Scientist: The target is a gingipain domain-containing protein from Moraxella, possibly a single domain of it.

Target sequence: MGSLMNLGYCSTGVCESVWLALHLLESDYIGAYYVGDSGTDTSSIYGEDSPLAYSYESTPSVVNNGVAYYPIRLHFVGDMPIDESGEQINYVDFSQELLFNPITKEYQ

Starting binder: SNFTLKDLSPPMLKVVDEMVAVAKNEKNLAKMPEKIIAGFEEFRDELARYVKETGKNYTPEDALEIVQMVADEVEEAAAAN

The predicted pose of the binder on its target:
């Protein structure tokens, strides 16, 4: 049994955030685990018309299949840079399923 | 929830205060999740110590409510970052 929490900040017109999962699945362990990006929004710096501006977000859903460490699906929608240069920005609409690896204690 | 921050022991509250400070002020998204994750591990240890010292009988549902209350405080602090 667990839940998701959003952590982020805004600085100089850029907002960034991530998702963590909280697991209370075993009697001797309570923990938080990194899941993935929640979103980025650069529109305050560039304005919405700029080709350099982008904004995307992810929406998490829990895949409850009765296992202790539930899978999480992130649905990404919005404008996302295709690489770290930020020079090309594409619209995306895709989902990614993340499975918890109990050996490494990471979503992957 | 049947729990508030006033239900936490002083050592547990100190861990929560530290996590809240990280969530409010840390601007490095590579570091902030790592620090919050470590904070929850420390909170788990302090909660376990509190139970051992006091004999409190928390159910799994109680532990979930307590951790969720802490997570809500941390998430609210991060929203102000």
């Amino acid at each position: 049994m667990g839940s998701l929490m959003n952590l982020g900040y805004c600085s100089t017109g850029v907002c960034e955030s991530v998702w963590l999962a909280l697991h209370l699945l075993e009697s001797d362990y309570i923990g938080a685990y990194y899941v993935g990006d929640s979103g980025t929004d650069t529109s305050s710096i560039y304005g919405e018309d700029s080709p350099l501006a982008y904004s995307y977000e992810s929406t998490p859903s829990v895949v409850n299949n009765g296992v202790a460490y539930y899978p999480i699906r992130l649905h990404f929608v919005g404008d996302m840079p295709i690489d770290e240069s930020g020079e090309q920005i594409n619209y995306v609409d895709f989902s990614q399923e993340l499975l918890f690896n109990p050996i490494t204690k990471e979503y992957q | 929830s049947n729990f508030t921050l006033k239900d936490l022991s002083p050592p547990m509250l100190k861990v929560v205060d530290e996590m809240v400070a990280v969530a409010k002020n840390e601007k490095n998204l590579a570091k902030m999740p790592e620090k919050i994750i470590a904070g929850f591990e420390e909170f788990r240890d302090e909660l376990a110590r509190y139970v051992k010292e006091t004999g409190k009988n928390y159910t799994p549902e109680d532990a979930l409510e307590i951790v969720q209350m802490v997570a809500d405080e941390v998430e609210e602090a991060a929203a102000a970052n």

Colleague: All structures and binding effects here come from computation rather than measurement.

Scientist: What does E41D do in the binder's second helix?

Colleague: Predicted binding is essentially unchanged. Neither acid makes a lasting contact with the target, so shortening the side chain seems to matter little. The starting design remains the baseline.

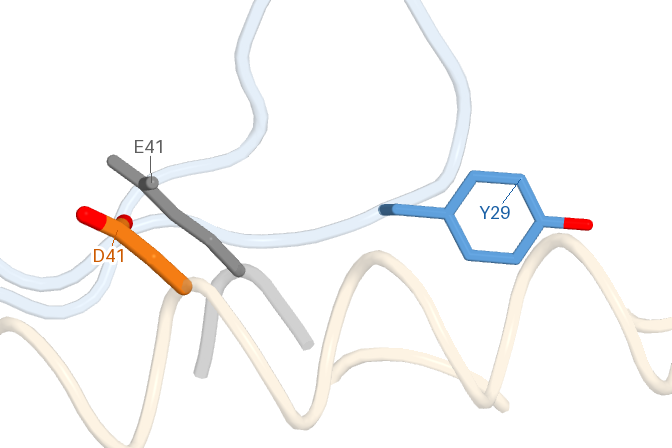
E41D near target Y29, with the old side chain gray, the new one orange and target residues blue. The close-ups each come from a single predicted structure, whose polar contacts are dashed; the text counts only contacts that most of the models share.

Scientist: And A63K, in the third helix?

Colleague: The modelled interface improves. Alanine has no steady partner, whereas the long, positive lysine forms a salt bridge with D28 in a target loop. That charge pairing probably explains the gain, and K63 joins the baseline.

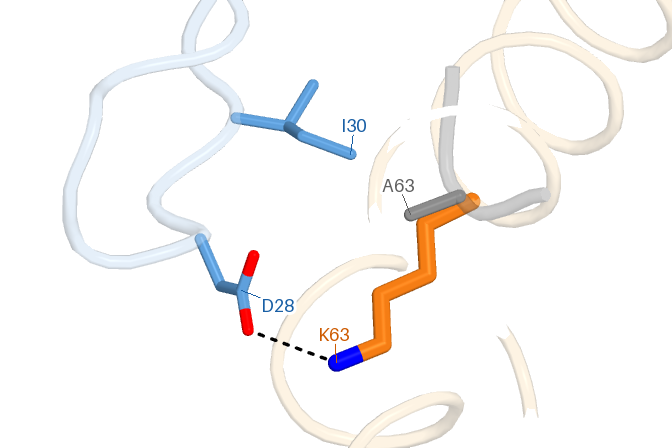
A63K with target D28 and I30.

Scientist: What about E75Y, further along that helix?

Colleague: It ranks far lower. Glutamate lies against target M5 and hydrogen-bonds to the backbone of N6 in a target strand. Tyrosine only rests on N6, and binder N81 also loses its backbone bond to target C10. The bulky ring may unsettle this end of the binder.

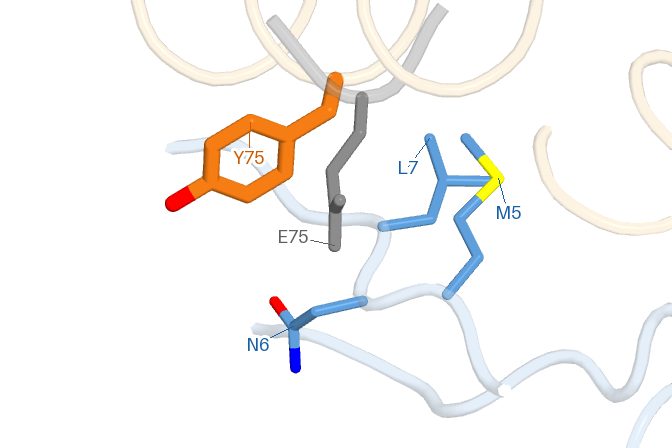
E75Y with target M5, N6 and L7.

Scientist: How does P33T fare in the second helix?

Colleague: It ranks better and is carried forward. Both residues merely graze target V18, L20 and Y34, with threonine also brushing L7. Nearby contacts are both gained and lost, giving no clear explanation. Removing proline may let the helix settle differently.

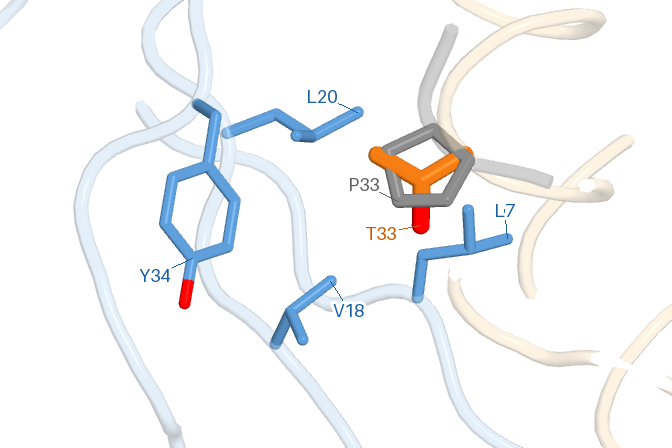
P33T with target L7, V18, L20 and Y34.

Scientist: Does A30K change anything?

Colleague: The design ranks about the same, so the baseline stays. Neither alanine nor lysine engages the target from this part of the second helix, leaving the added charge without a partner there.

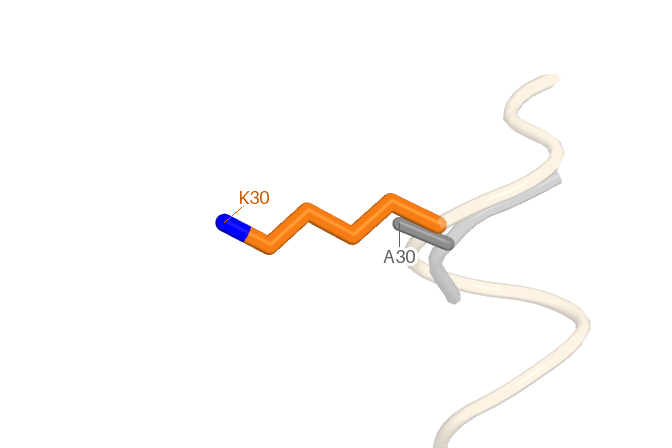
A30K, with no target residue close enough to be drawn.

Scientist: What does E41D do on the present baseline?

Colleague: Predicted binding holds level. Aspartate just skims target G31, where glutamate has no lasting contact, and that is apparently too little to matter. The edit is left out.

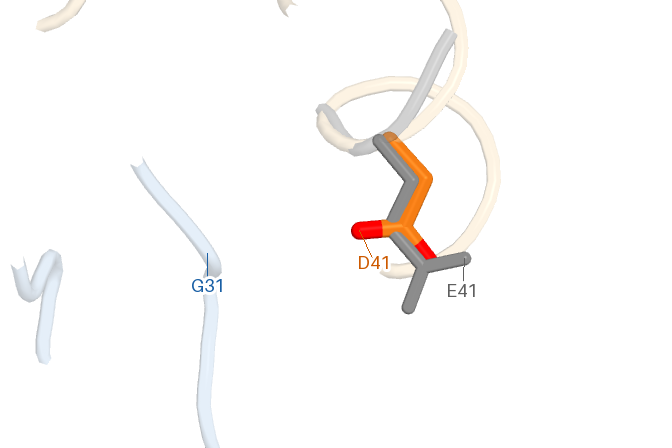
E41D with target G31.

Scientist: Suppose K27I, F40W, V67Y and E75S come together.

Colleague: The modelled interface deteriorates. Binder I27 keeps the backbone bond to target Y9, and the larger rings of W40 and Y67 both add contact with target I30. S75 still bonds to the N6 backbone but gives up packing against M5 and N6. Crowding or lost packing could be responsible, though no edit can be singled out.

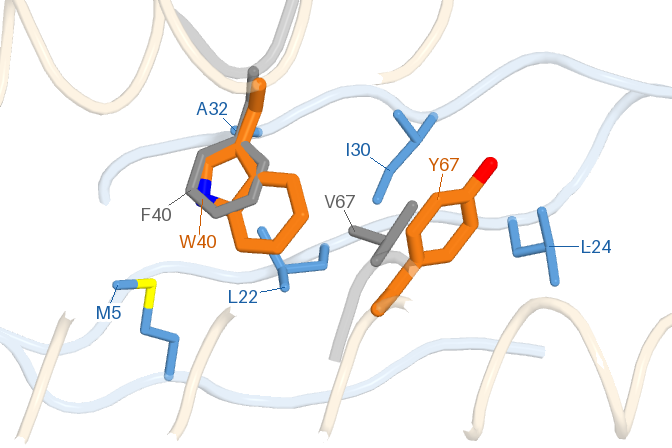
F40W and V67Y with target M5, L22, L24, I30 and A32.

Scientist: And N28S, in the loop before the second helix?

Colleague: There is no real change in rank, and the baseline stands. Both small polar residues sit at the fringe of target Y9, so little is exchanged.

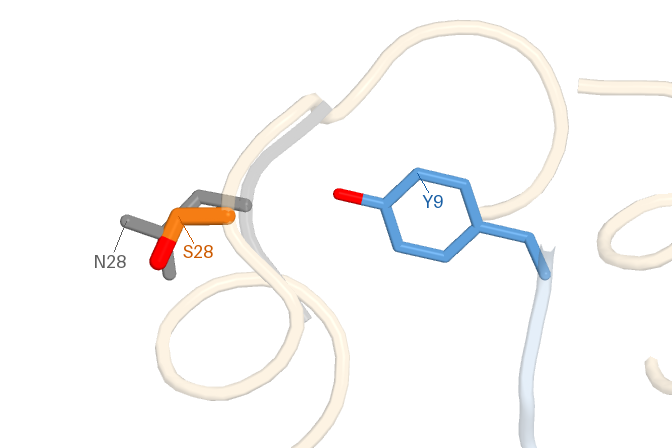
N28S with target Y9.

Scientist: What happens with E26D, F40W, V74I and E75R?

Colleague: This design ranks much worse, and the prediction cannot place it reliably on the target. In the baseline, E26 only grazes target Y9, but F40, V74 and E75 all press on target M5. Enlarging all three might disrupt that patch, though the new contacts are unknown.

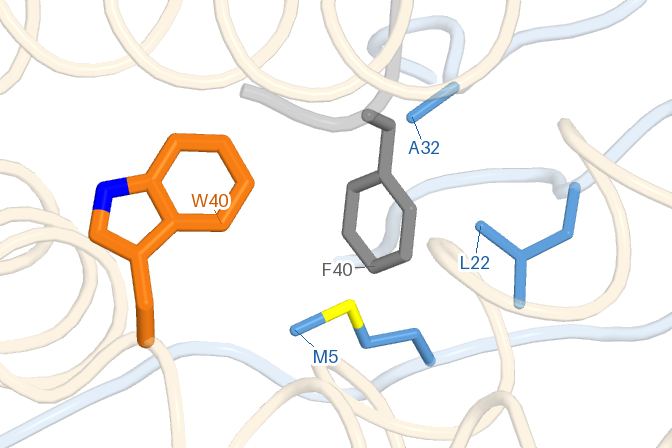
F40W laid onto the earlier design's pose, with target M5, L22 and A32.

Scientist: How about A71W, in the third helix?

Colleague: It is predicted to diminish binding. Alanine sits against target M5, while tryptophan spreads across S3 to M5, L20 to L22, and A32. Meanwhile, binder K27 loses its backbone bond to target Y9, and binder L29 and M32 slip off that ring. The extra bulk seems to cost contacts elsewhere.

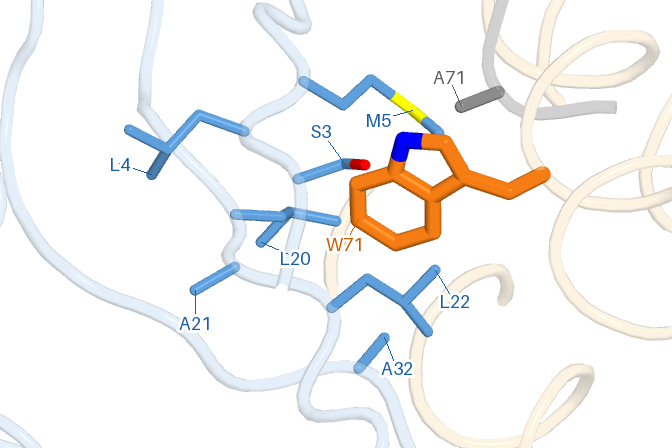
A71W with target S3, M5, L20, L22 and A32.

Scientist: And E61F, earlier in that helix?

Colleague: Predicted binding is much the same. Phenylalanine lies against M1 at the start of the target chain, as glutamate does, with no evident benefit from the ring.

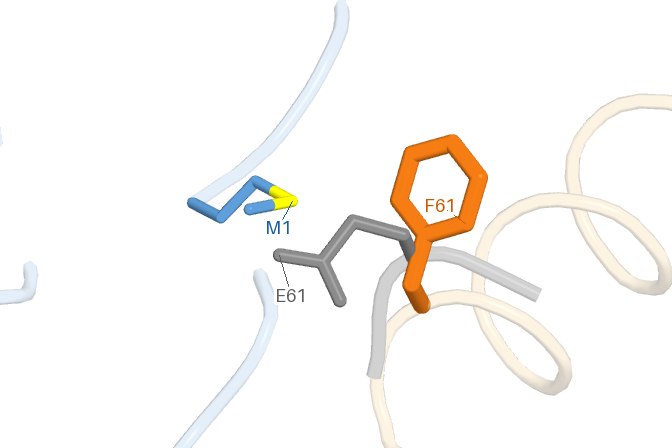
E61F with target M1.

Scientist: What about E61L instead?

Colleague: The rank holds steady again. Leucine hardly reaches target M1, which suggests this contact contributes little. The baseline keeps E61.

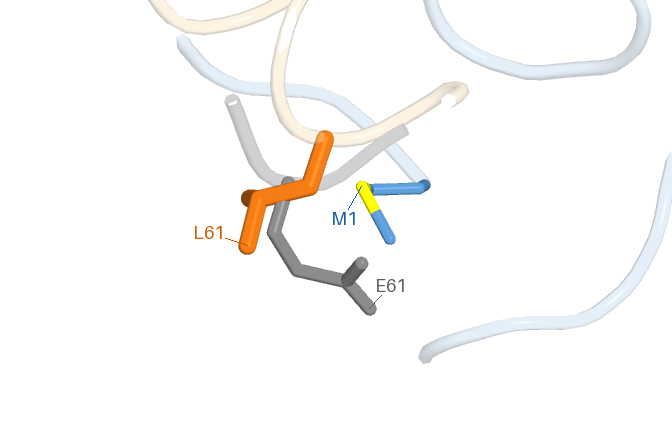
E61L with target M1.

Scientist: What comes of M32N, T33E, L64V and A78K?

Colleague: The modelled interface deteriorates sharply, and the binder docks differently. N32 loses methionine's hold on target L7 and Y9, and V64 moves from target M1, G2 and L24 to L20 and Y34. E33 lands on target L24, and K78 on D28 and I30. Putting polar groups beside hydrophobic L7 may disfavor the original pose, but the effects cannot be separated.

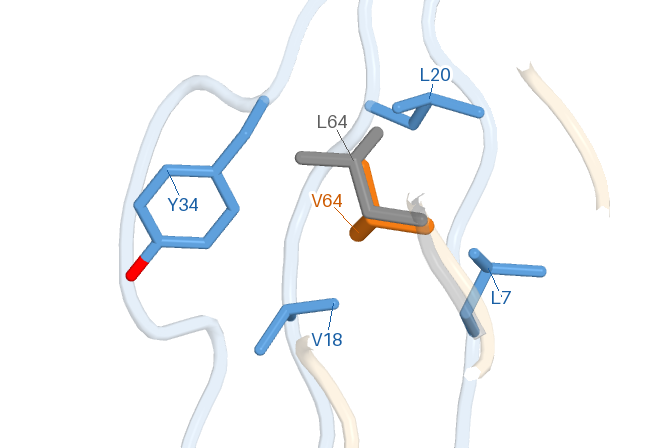
L64V with target L7, V18, L20 and Y34, the old binder laid onto the new pose.

Scientist: And I37W, in the second helix?

Colleague: Predicted binding is greatly reduced. Isoleucine fits against target L20 and A32, whereas tryptophan touches A32 and Y33 but leaves L20. The broad ring probably cannot nestle where a compact hydrophobic side chain does.

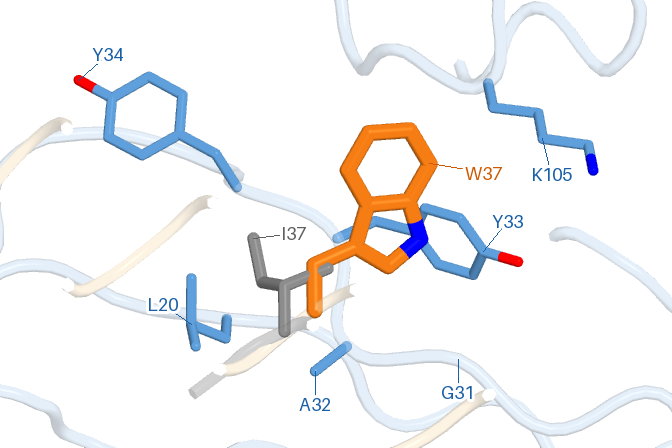
I37W with target L20, A32, Y33 and Y34.

Scientist: How do F40M, R44A, L64I and E75N fare together?

Colleague: They rank far lower. M40 loses contact with target L22, and A44 cannot make arginine's hydrogen bond to the target I30 backbone. I64 trades target G2 and L24 for I30, while N75 keeps the bond to N6 but packs only against M5. These losses may add up.

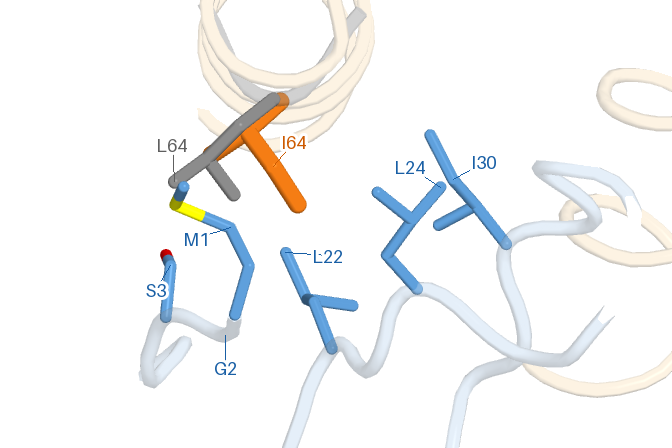
L64I with target M1, G2, L24 and I30.

Scientist: What about N28S, A30K, I37L and E41D combined?

Colleague: The combination is predicted to boost binding and becomes the baseline. L37 keeps target L20 and A32 and adds Y33. Binder R44 gains a hydrogen bond to target Y29, and binder P60 meets target L24. S28, K30 and D41 have little or no contact, and each is neutral alone. That hints at leucine, but I37L never appears by itself, so the credit stays with the group.

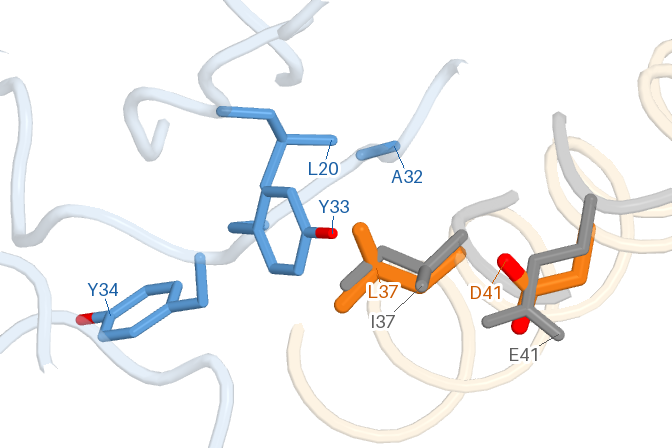
I37L and E41D with target L20, A32, Y33 and Y34.

Scientist: What does F40M do on its own?

Colleague: It ranks worse. Phenylalanine spans target M5, L22 and A32, while methionine holds only A32. The slimmer, flexible chain probably covers this hydrophobic patch less well.

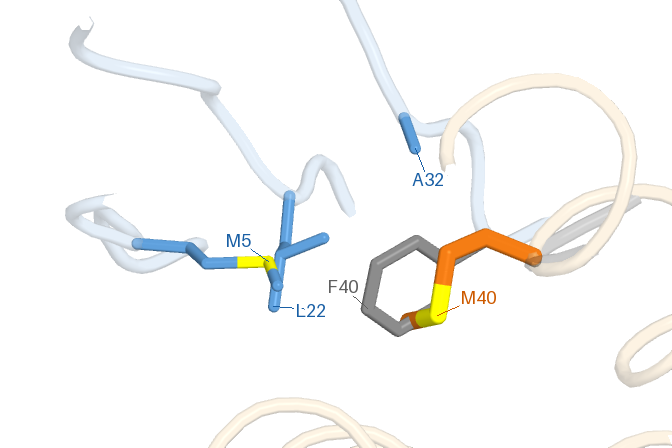
F40M with target M5, L22 and A32.

Scientist: And L37A, K63L, L64I and E75R?

Colleague: Predicted binding is reduced by a wide margin. A37 withdraws from target L20 and Y33, and uncharged L63 cannot form the salt bridge to target D28. I64 loses target M1 and G2, and R75 loses the bond to the N6 backbone. Any of these could contribute.

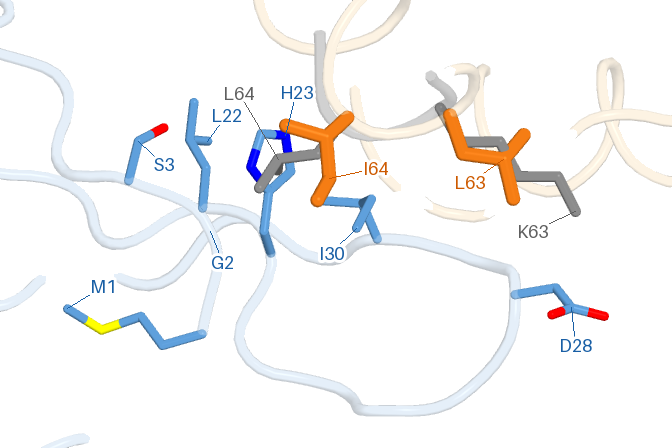
L64I and K63L with target M1, G2, D28 and I30.

Scientist: Which design is best overall?

Colleague: The one carrying N28S, A30K, P33T, I37L, E41D and A63K. It ranks far higher than the start, and its interface is predicted with confidence.

Final binder: SNFTLKDLSPPMLKVVDEMVAVAKNEKSLKKMTEKILAGFDEFRDELARYVKETGKNYTPEDKLEIVQMVADEVEEAAAAN

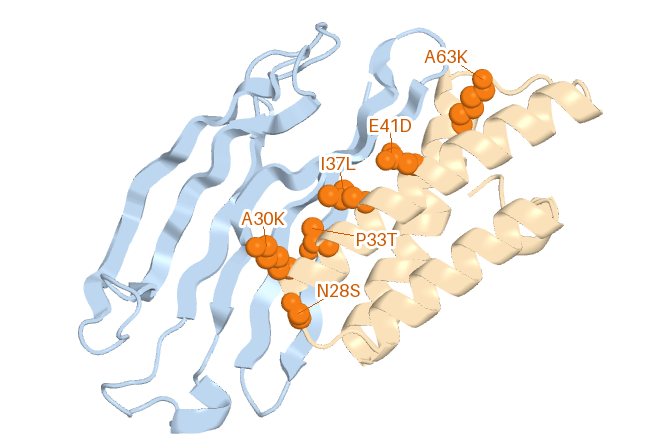
The final complex, with the target pale blue, the binder pale orange and side chains that differ from the start as orange spheres.

Scientist: So what does this target want from a binder?

Colleague: The predictions favor well-fitted hydrophobic side chains against its strands. That means phenylalanine at binder position 40 over target M5, L22 and A32, leucine or isoleucine at 37 against L20, and a small residue at 71 beside M5. Binder L29 and M32 cover target L7 and Y9, while L64, V67 and V74 add packing from the third helix, though none is tested alone.

Around that core, they favor lysine at 63 for target D28, glutamate at 75 for M5 and the N6 backbone, and threonine over proline at 33. Binder R44 bonds to target Y29 and I30, and Q68 to S3. Positions 28, 30, 41 and 61 tolerate the substitutions seen. The edits to avoid are tryptophan at 37 or 71, tyrosine at 75 and methionine at 40.